Researcher: The target is a DUF1284 domain-containing protein from Pseudovibrio, and the binder is a 65-residue minibinder.
Target sequence: MSVKLRGHHLLCILTFIGHGYSKGFSKNYNRVVQRLNTGEPVLLVDGPDDICSALIEEEAAPHCFNCSVVERDAKALKTVREILDRPLSVGDELVLTSGLVTQLRSAFGNGDMKVACNECEWEPFCKEIAEGGYQKTRLLYPK
Starting binder sequence: SMLERETERLVRKYRAIYKRKGLEMDFDLVRRSMRKESRRRINAGKSEKEVIEWQIRFTRAIHGQ

Predicted structure:
């Protein structure tokens, strides 16, 4: 089975420390990240993904549905393609190996993902995590 | 300063909300990130009013409000 991720969530998982909007959202996000930690591949999707499912069920404040999120998805995939120097599109699968995660985290910490993260309200929070060396992050390197 | 007082006000507010809801958040990390970004915006020429408005948006967004 594959973890369904939209483009900008591929970046958000790099700095996820287990906190979120609700207990349901955080539990679901942790479960998704643990599937990735076991080596389950990512399936890139457009629109709502496996992280969004808890927010969709709550319906109260679905930040995942506005137009800027769709634009962030496209920018995120473009940025990841450039960093990894490989084709990557919606419908493709990707295994998050230790080398790949390290490469993406290094690029984020160096500011190479600025275009993809520039409009994200979470960016200052995530930047501080990167500056602290990704302590307490839940995405580990698959063995 | 006004930015520091607003930072502490927002941290206290959301810390209390999270405690009541039984949610966890690293509020030291929230404080540090808000202070650094506030300084960056001031240095980039934003007014204190504009930065306070950003602080309110930032805390709402990361706390789901």
């Amino acid at each position: 089975m594959s973890v369904k991720l939209r483009g900008h969530h591929l970046l958000c998982i790099l700095t996820f420390i287990g906190h979120g909007y609700s207990k349901g959202f955080s539990k679901n996000y942790n479960r998704v990240v643990q599937r990735l930690n076991t080596g389950e591949p990512v399936l890139l999707v457009d629109g709502p993904d496996d992280i969004c499912s808890a927010l969709i069920e709550e319906e109260a404040a679905p930040h995942c549905f506005n137009c800027s999120v769709v634009e962030r998805d496209a920018k995120a995939l473009k940025t990841v393609r450039e960093i990894l120097d490989r084709p990557l599109s919606v419908g493709d699968e990707l295994v998050l190996t230790s080398g790949l995660v390290t490469q993406l985290r290094s690029a984020f910490g160096n500011g190479d993902m600025k275009v993809a993260c520039n409009e994200c309200e979470w960016e200052p929070f995530c930047k501080e995590i990167a500056e602290g060396g990704y302590q307490k992050t839940r995405l580990l390197y698959p063995k | 300063s006004m930015l520091e007082r607003e930072t502490e006000r927002l941290v206290r507010k959301y810390r209390a909300i999270y405690k009541r809801k039984g949610l966890e958040m690293d509020f030291d990390l929230v404080r540090r990130s808000m202070r650094k970004e506030s300084r960056r915006r001031i240095n980039a020429g934003k007014s204190e009013k504009e930065v306070i408005e950003w602080q309110i948006r930032f805390t709402r967004a990361i706390h789901g409000q």
Where does the binder sit?

Modeller: On a patch of the target with a greasy centre and a charged rim. W122, P124, F125 and I129 form the centre, E121, E128, E131, K23 and K136 supply charge, and the loop from I17 to S22 lies alongside. The binder covers it with the loop around positions 22 to 26 and its second and third helices. Structures and binding changes alike are computed, the changes coming from how a structure prediction model rates each interface. Nothing here is measured, so whether any design really binds is unknown.

Researcher: Start with L29F. L29 is on the binder's second helix, and the starting design is the template. What does a larger, aromatic side chain do there?

Modeller: It is predicted to destabilize the complex severely, so the template stays. L29 packs against the target's F125, E128 and I129. With F29 the model settles on no reliable pose, so there are no new contacts to read. The ring is perhaps too bulky for the space leucine fills.

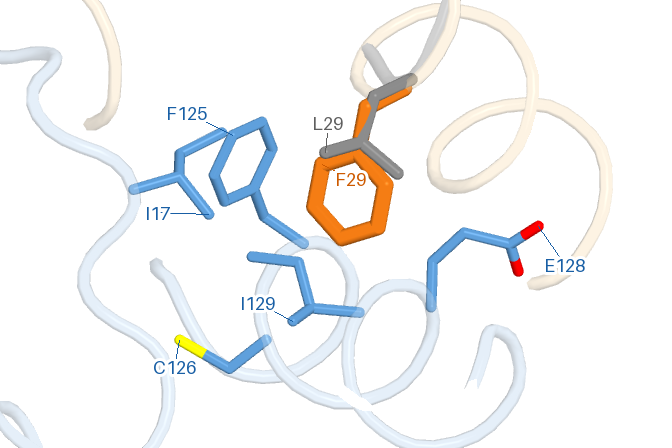
L29F, with the old side chain in gray, the new one in orange and target residues including F125, E128 and I129 in blue; the mutant is laid onto the earlier pose. In every panel, a dashed line is a polar contact in that particular model; the text goes by what most predictions agree on, which may be fewer bonds.

Researcher: Next, G22D+G64R. Both glycines sit in loops, G22 near the target's K23 and G64 near its Y21.

Modeller: This mutant is predicted to bind about as well as the template, which is kept. D22 gains a salt bridge and a backbone hydrogen bond to K23, and the binder's R57 picks up a salt bridge with the target's E121. R64 makes only slight contact with Y21 and W122. The new charge pairs suit their partners, but they lie at the rim, which may be why they add so little.

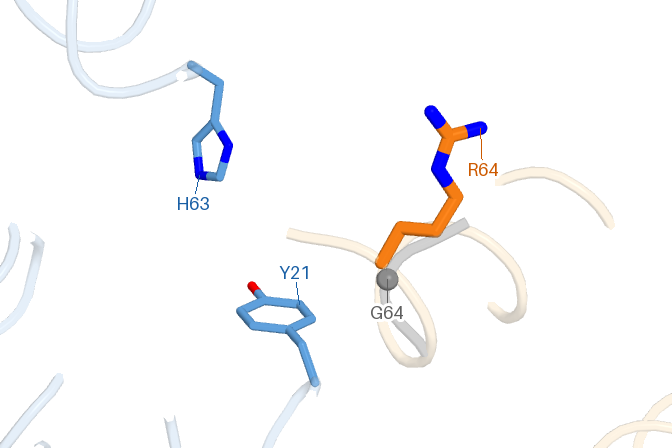
G64R beside the target's Y21 and H63.

Researcher: Now D26N+E37R. D26 pairs with the target's K136, while E37 packs on P124 with the like-charged E123 nearby.

Modeller: The pair is expected to hurt badly, and the template is unchanged. No trustworthy pose emerges. Asparagine has no charge to offer K136, a plausible cost. Arginine should suit E123 better than glutamate does, yet any such gain doesn't rescue the mutant. The two mutations can't be separated here.

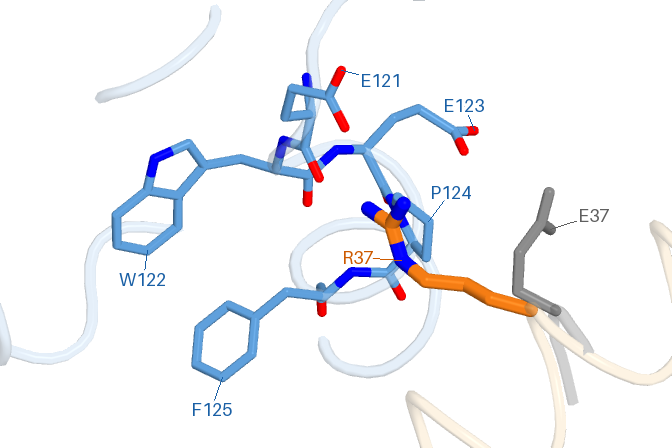
E37R near the target's W122, E123, P124 and F125, laid onto the earlier pose.

Researcher: What about E24S+D26K? That changes two loop positions, one with a backbone hydrogen bond to the target's H19 and the other with the K136 salt bridge.

Modeller: It is predicted to bind worse, so the template stands. The binder shifts to a different pose, in which S24 packs on I129 and its backbone hydrogen-bonds to E128. K26 finds no lasting partner on the target. Lysine would repel K136, which probably contributes, though the shared change leaves the blame undivided.

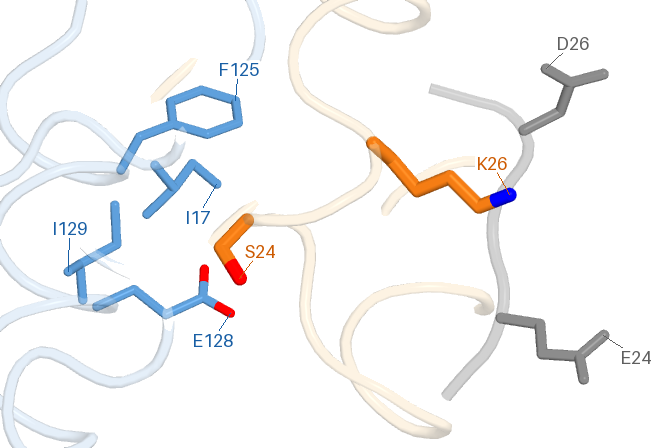
E24S and D26K near the target's F125, E128 and I129, with the old binder laid onto the new pose.

Researcher: Try T59S, on the third helix. Does T59 touch the target at all?

Modeller: The mutation is predicted to stabilize the complex, and T59S becomes the template. Neither T59 nor S59 has a steady contact with the target, so the contacts don't explain the gain.

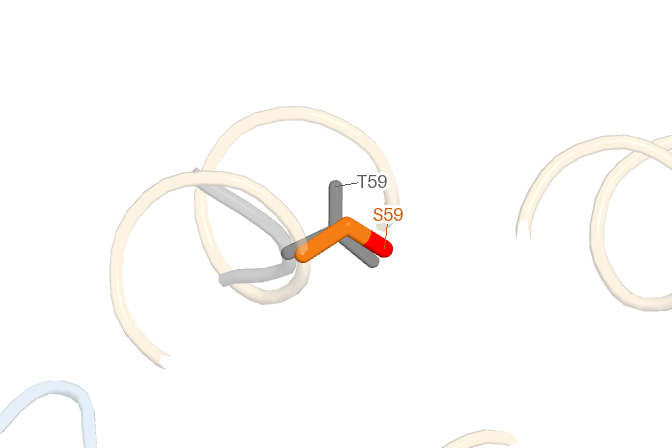
T59S on the binder's third helix, with no target residue close enough to be drawn.

Researcher: On that new template, F58I. The neighbouring F58 packs on the target's P124 and F125. Can a smaller greasy residue do the job?

Modeller: Not according to the prediction: F58I is expected to hurt a great deal, and the template remains T59S. The pose is no longer dependable. Isoleucine is still greasy, but it is smaller and lacks the aromatic ring, so it probably covers P124 and F125 less well.

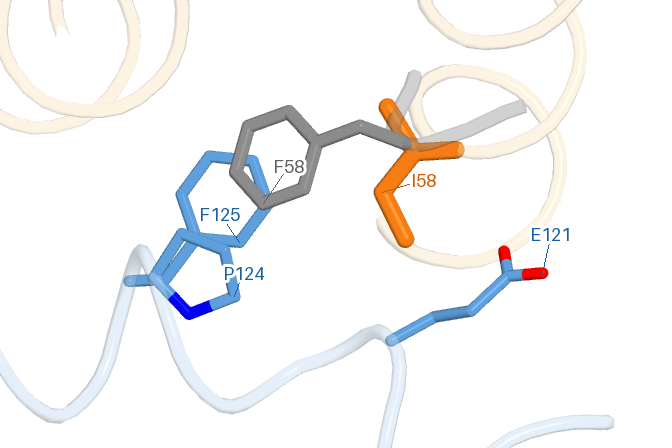
F58I near the target's E121, P124 and F125.

Researcher: L29F again, this time with S59 in place. Does the background matter?

Modeller: The mutant is again predicted to bind much worse, and the template holds. L29 has the same neighbours as before, F125, E128 and I129, and F29 again leaves the model without a credible pose. Excess bulk remains the simplest reading.

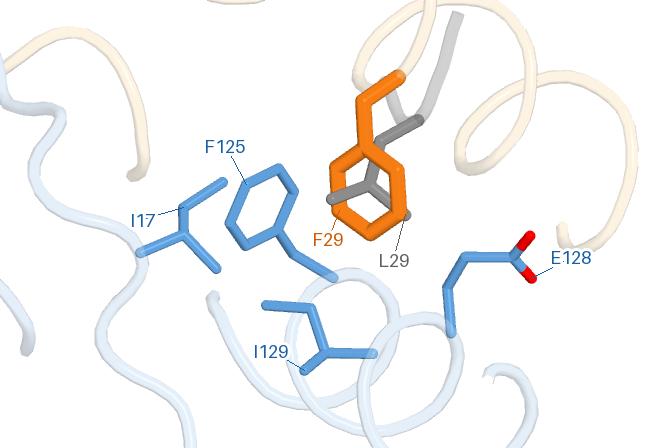
L29F in the T59S background, near the target's F125, E128 and I129.

Researcher: Then M25F+I62Y, two more aromatic residues. M25 is in the loop and packs on the target's F125; I62 is on the third helix and packs on W122.

Modeller: Together they are predicted to destabilize the complex strongly, so neither is carried forward. The binding pose can't be trusted. Both new side chains are rigid rings, and tyrosine adds a polar group, so a poorer fit in this greasy area is likely. Which mutation does more harm is unclear.

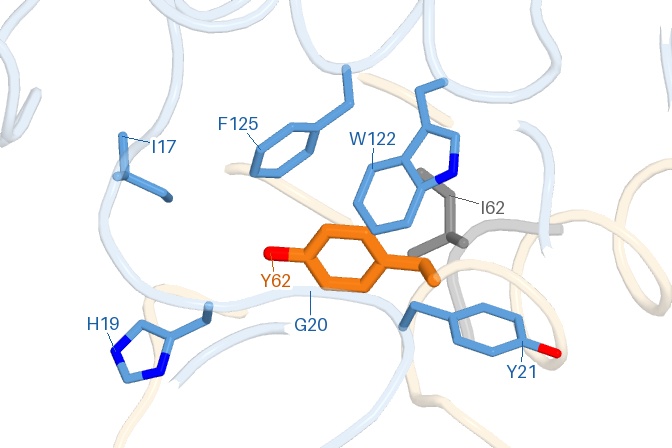
I62Y near the target's Y21, W122 and F125.

Researcher: Back to position 29 with L29K. The target's E128 is right there, so could a positive charge pay off?

Modeller: It is expected to hurt badly, and the template stays put. The model offers no firm pose, so no salt bridge can be claimed. Lysine would place a charge against F125 and I129, which probably outweighs any attraction to E128.

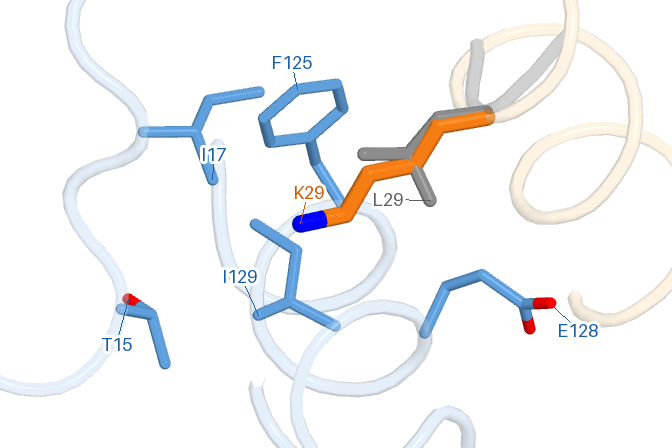
L29K near the target's F125, E128 and I129, laid onto the earlier pose.

Researcher: S33H+K36E, both on the second helix. S33 packs on the target's E128, and K36 makes salt bridges with E128 and E131.

Modeller: This mutant is predicted to bind far worse than the template, which is retained. The pose becomes unreliable. K36E swaps an attraction for a repulsion, setting a negative charge before two glutamates, so it is a likely contributor. The part played by H33 can't be isolated.

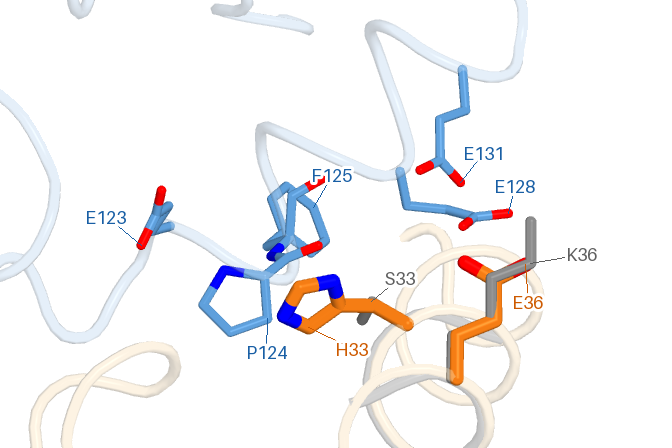
S33H and K36E near the target's P124, E128 and E131, laid onto the earlier pose.

Researcher: G64D alone, then. G64 has only light contact with the target's Y21.

Modeller: It is predicted to bind worse, and the template is unchanged. D64 has no steady contact of its own, and the binder's Y18 and L23 both lose their packing on Y21. A charged side chain may be a poor neighbour for that aromatic residue.

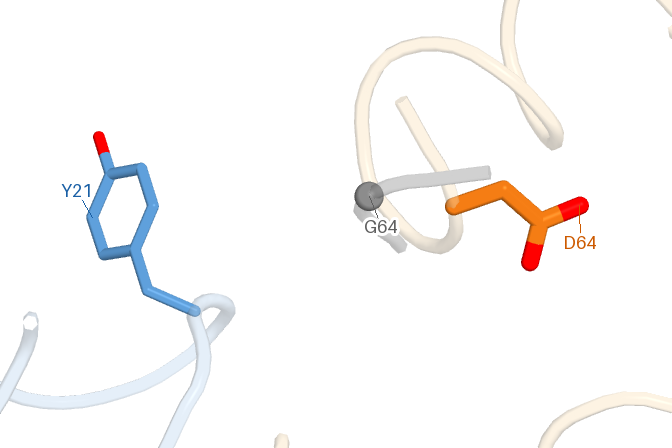
G64D near the target's Y21.

Researcher: Now E24F+S33T. E24 lightly touches the target's H19 and G20, and S33 packs on E128. One mutation adds a large greasy ring, the other a single methyl group.

Modeller: The pair is predicted to stabilize the complex by a wide margin, and it joins T59S in the template. F24 packs on I17, G18 and H19, and its backbone hydrogen-bonds with that of G20. T33 packs on P124 and F125 instead of E128. W54 loses its packing on P124, apparently a small price. More greasy contact is the likely reason, but the two mutations aren't tested apart.

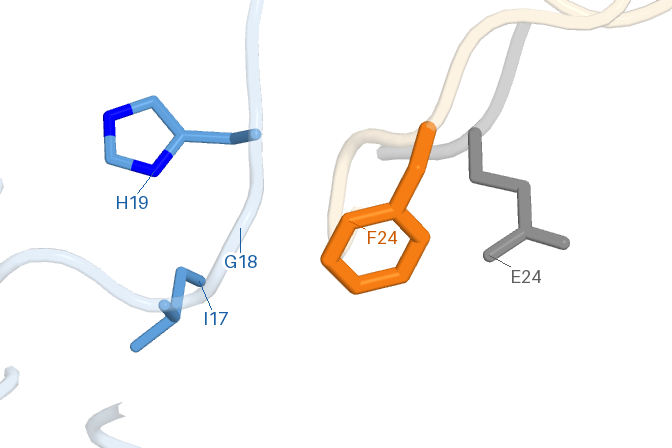
E24F near the target's I17, G18 and H19.

Researcher: With F24, T33 and S59 all in the template, try M25L+G64I. M25 now packs on the target's H19, W122 and F125.

Modeller: It is expected to hurt greatly, so the template is kept. L25 touches the same three residues as M25, and I64 only grazes Y21 and H63. The losses are elsewhere: Y18 leaves Y21, F58 leaves P124, and F24 gives up its backbone bond with G20. The contacts show what is lost, but not which mutation causes it.

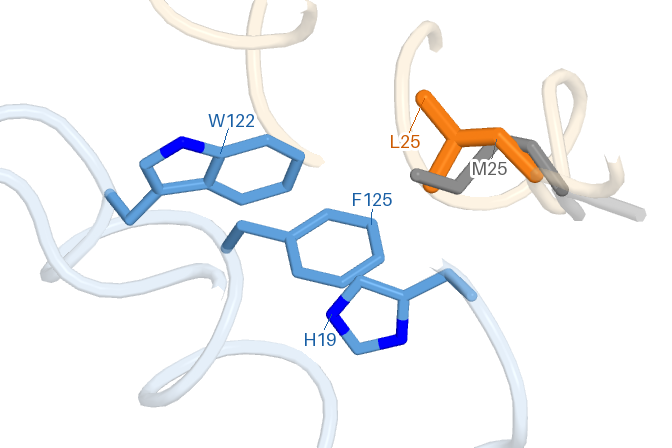
M25L near the target's H19, W122 and F125.

Researcher: Does the improved template tolerate L29K?

Modeller: No, it is again predicted to destabilize the complex strongly, and the template stays. Here the pose can be read: K29 still packs on F125, E128 and I129, but forms no salt bridge. K36 loses its packing on E128, though not its salt bridges, and F24 loses the bond with G20. Similar contacts with a charged side chain seem to be worth much less in this greasy spot.

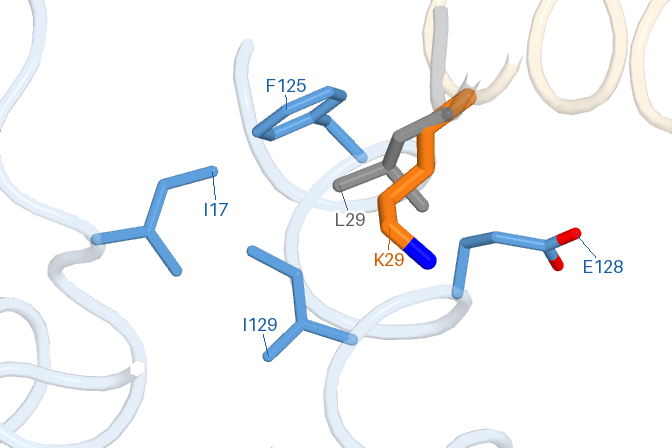
L29K in the newer template, near the target's F125, E128 and I129.

Researcher: K21E+D26Q next. K21 ends the first helix, close to the target's K23, and D26 now only brushes I17 and K136.

Modeller: The mutant is predicted to bind much worse, leaving the template as it was. No pose stands out as believable. E21 would swap a like charge for an opposite one near K23, yet that doesn't save it. Losing the negative charge of D26 near K136 may matter more, but the pairing leaves this open.

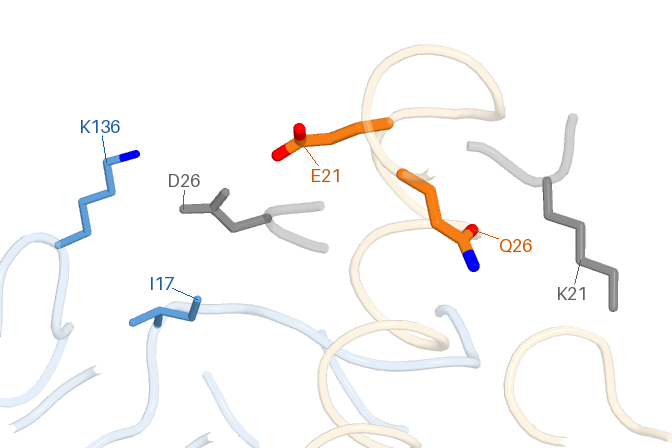
K21E and D26Q near the target's I17 and K136, laid onto the earlier pose.

Researcher: D26E keeps the charge and only lengthens the side chain. Is that enough?

Modeller: It isn't: D26E alone is expected to hurt badly, and D26 stays in the template. The pose changes, and E26 has no steady contact with the target. Since the charge is kept, the extra length is the likely problem.

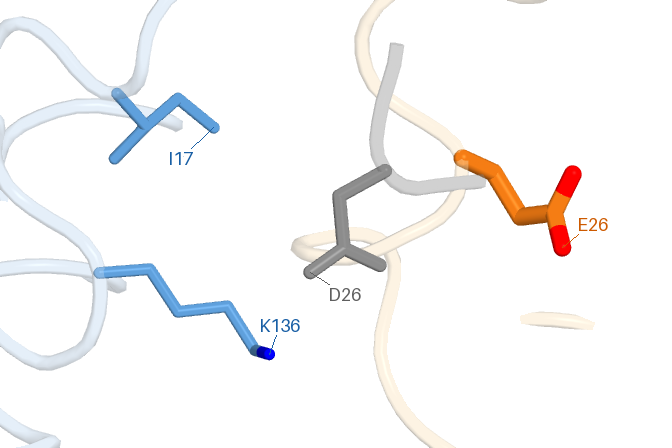
D26E near the target's I17 and K136.

Researcher: I62R, by itself. I62 packs on the target's W122.

Modeller: It is predicted to bind worse, so I62 remains. R62 packs on Y21 instead. F58 moves from P124 to W122, and new hydrogen bonds reach H9 and H63 from G64 and Q65. Against that, Y18 loses Y21 and F24 loses its bond with G20. A charged side chain probably suits the greasy surface near W122 less well than isoleucine.

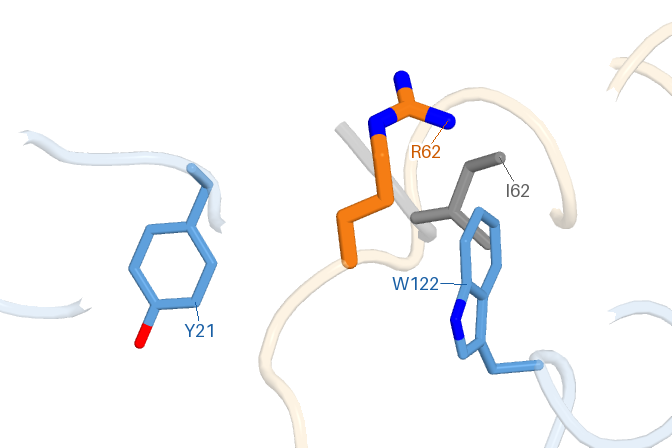
I62R near the target's Y21 and W122.

Researcher: Last, F24E+S59T, which restores two starting residues but keeps T33.

Modeller: This mutant is predicted to bind far worse, and the template survives. E24 merely grazes H19 and G20, losing the packing on I17 and G18 and the backbone bond with G20. W54 regains P124, which doesn't make up for it. Losing the greasy ring is a likely cause, though S59T may add to the harm, again without a contact to explain it.

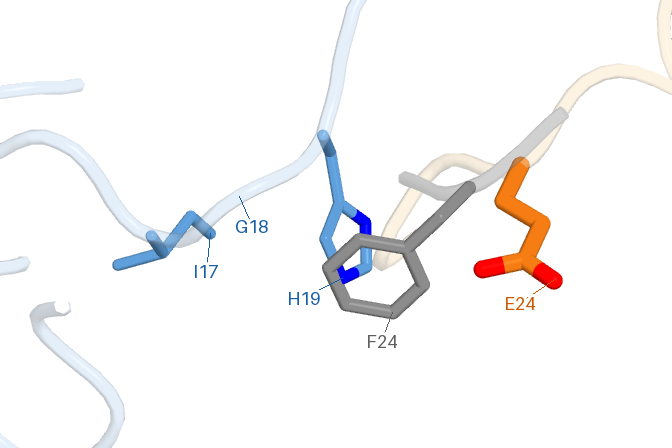
F24E near the target's I17, G18 and H19.

Researcher: So which design is best overall?

Modeller: The starting design with E24F+S33T+T59S, predicted to bind far better than the start.
Final binder sequence: SMLERETERLVRKYRAIYKRKGLFMDFDLVRRTMRKESRRRINAGKSEKEVIEWQIRFSRAIHGQ

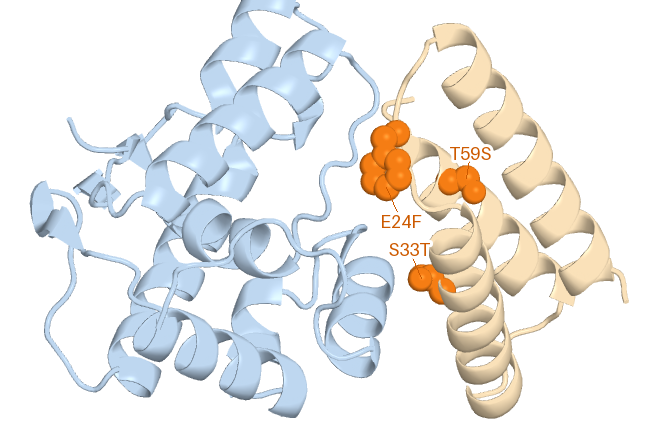
The whole final complex, with the target in pale blue, the binder in pale orange and the changed side chains as orange spheres.

Researcher: What does this target want from a binder?

Modeller: The predictions favor greasy side chains of the right size over its centre. Position 29 wants leucine: phenylalanine and lysine both fail there, each in two templates. Position 58 wants phenylalanine, for P124 and F125. Position 62 favors isoleucine against W122, since arginine alone is worse. Methionine suits position 25, though its replacements were only tried alongside other mutations.

Researcher: And the loop and the rim?

Modeller: At position 24, a large aromatic residue appears to suit I17, G18 and H19, though its benefit is never separated from S33T. Keep D26: even glutamate is predicted to be much worse. K36 faces E128 and E131, so a positive charge makes sense, with the caution that K36E was tested only with S33H. Avoid aspartate at position 64, and don't expect extra salt bridges at the rim to add much. T59S is favored, but for no visible reason.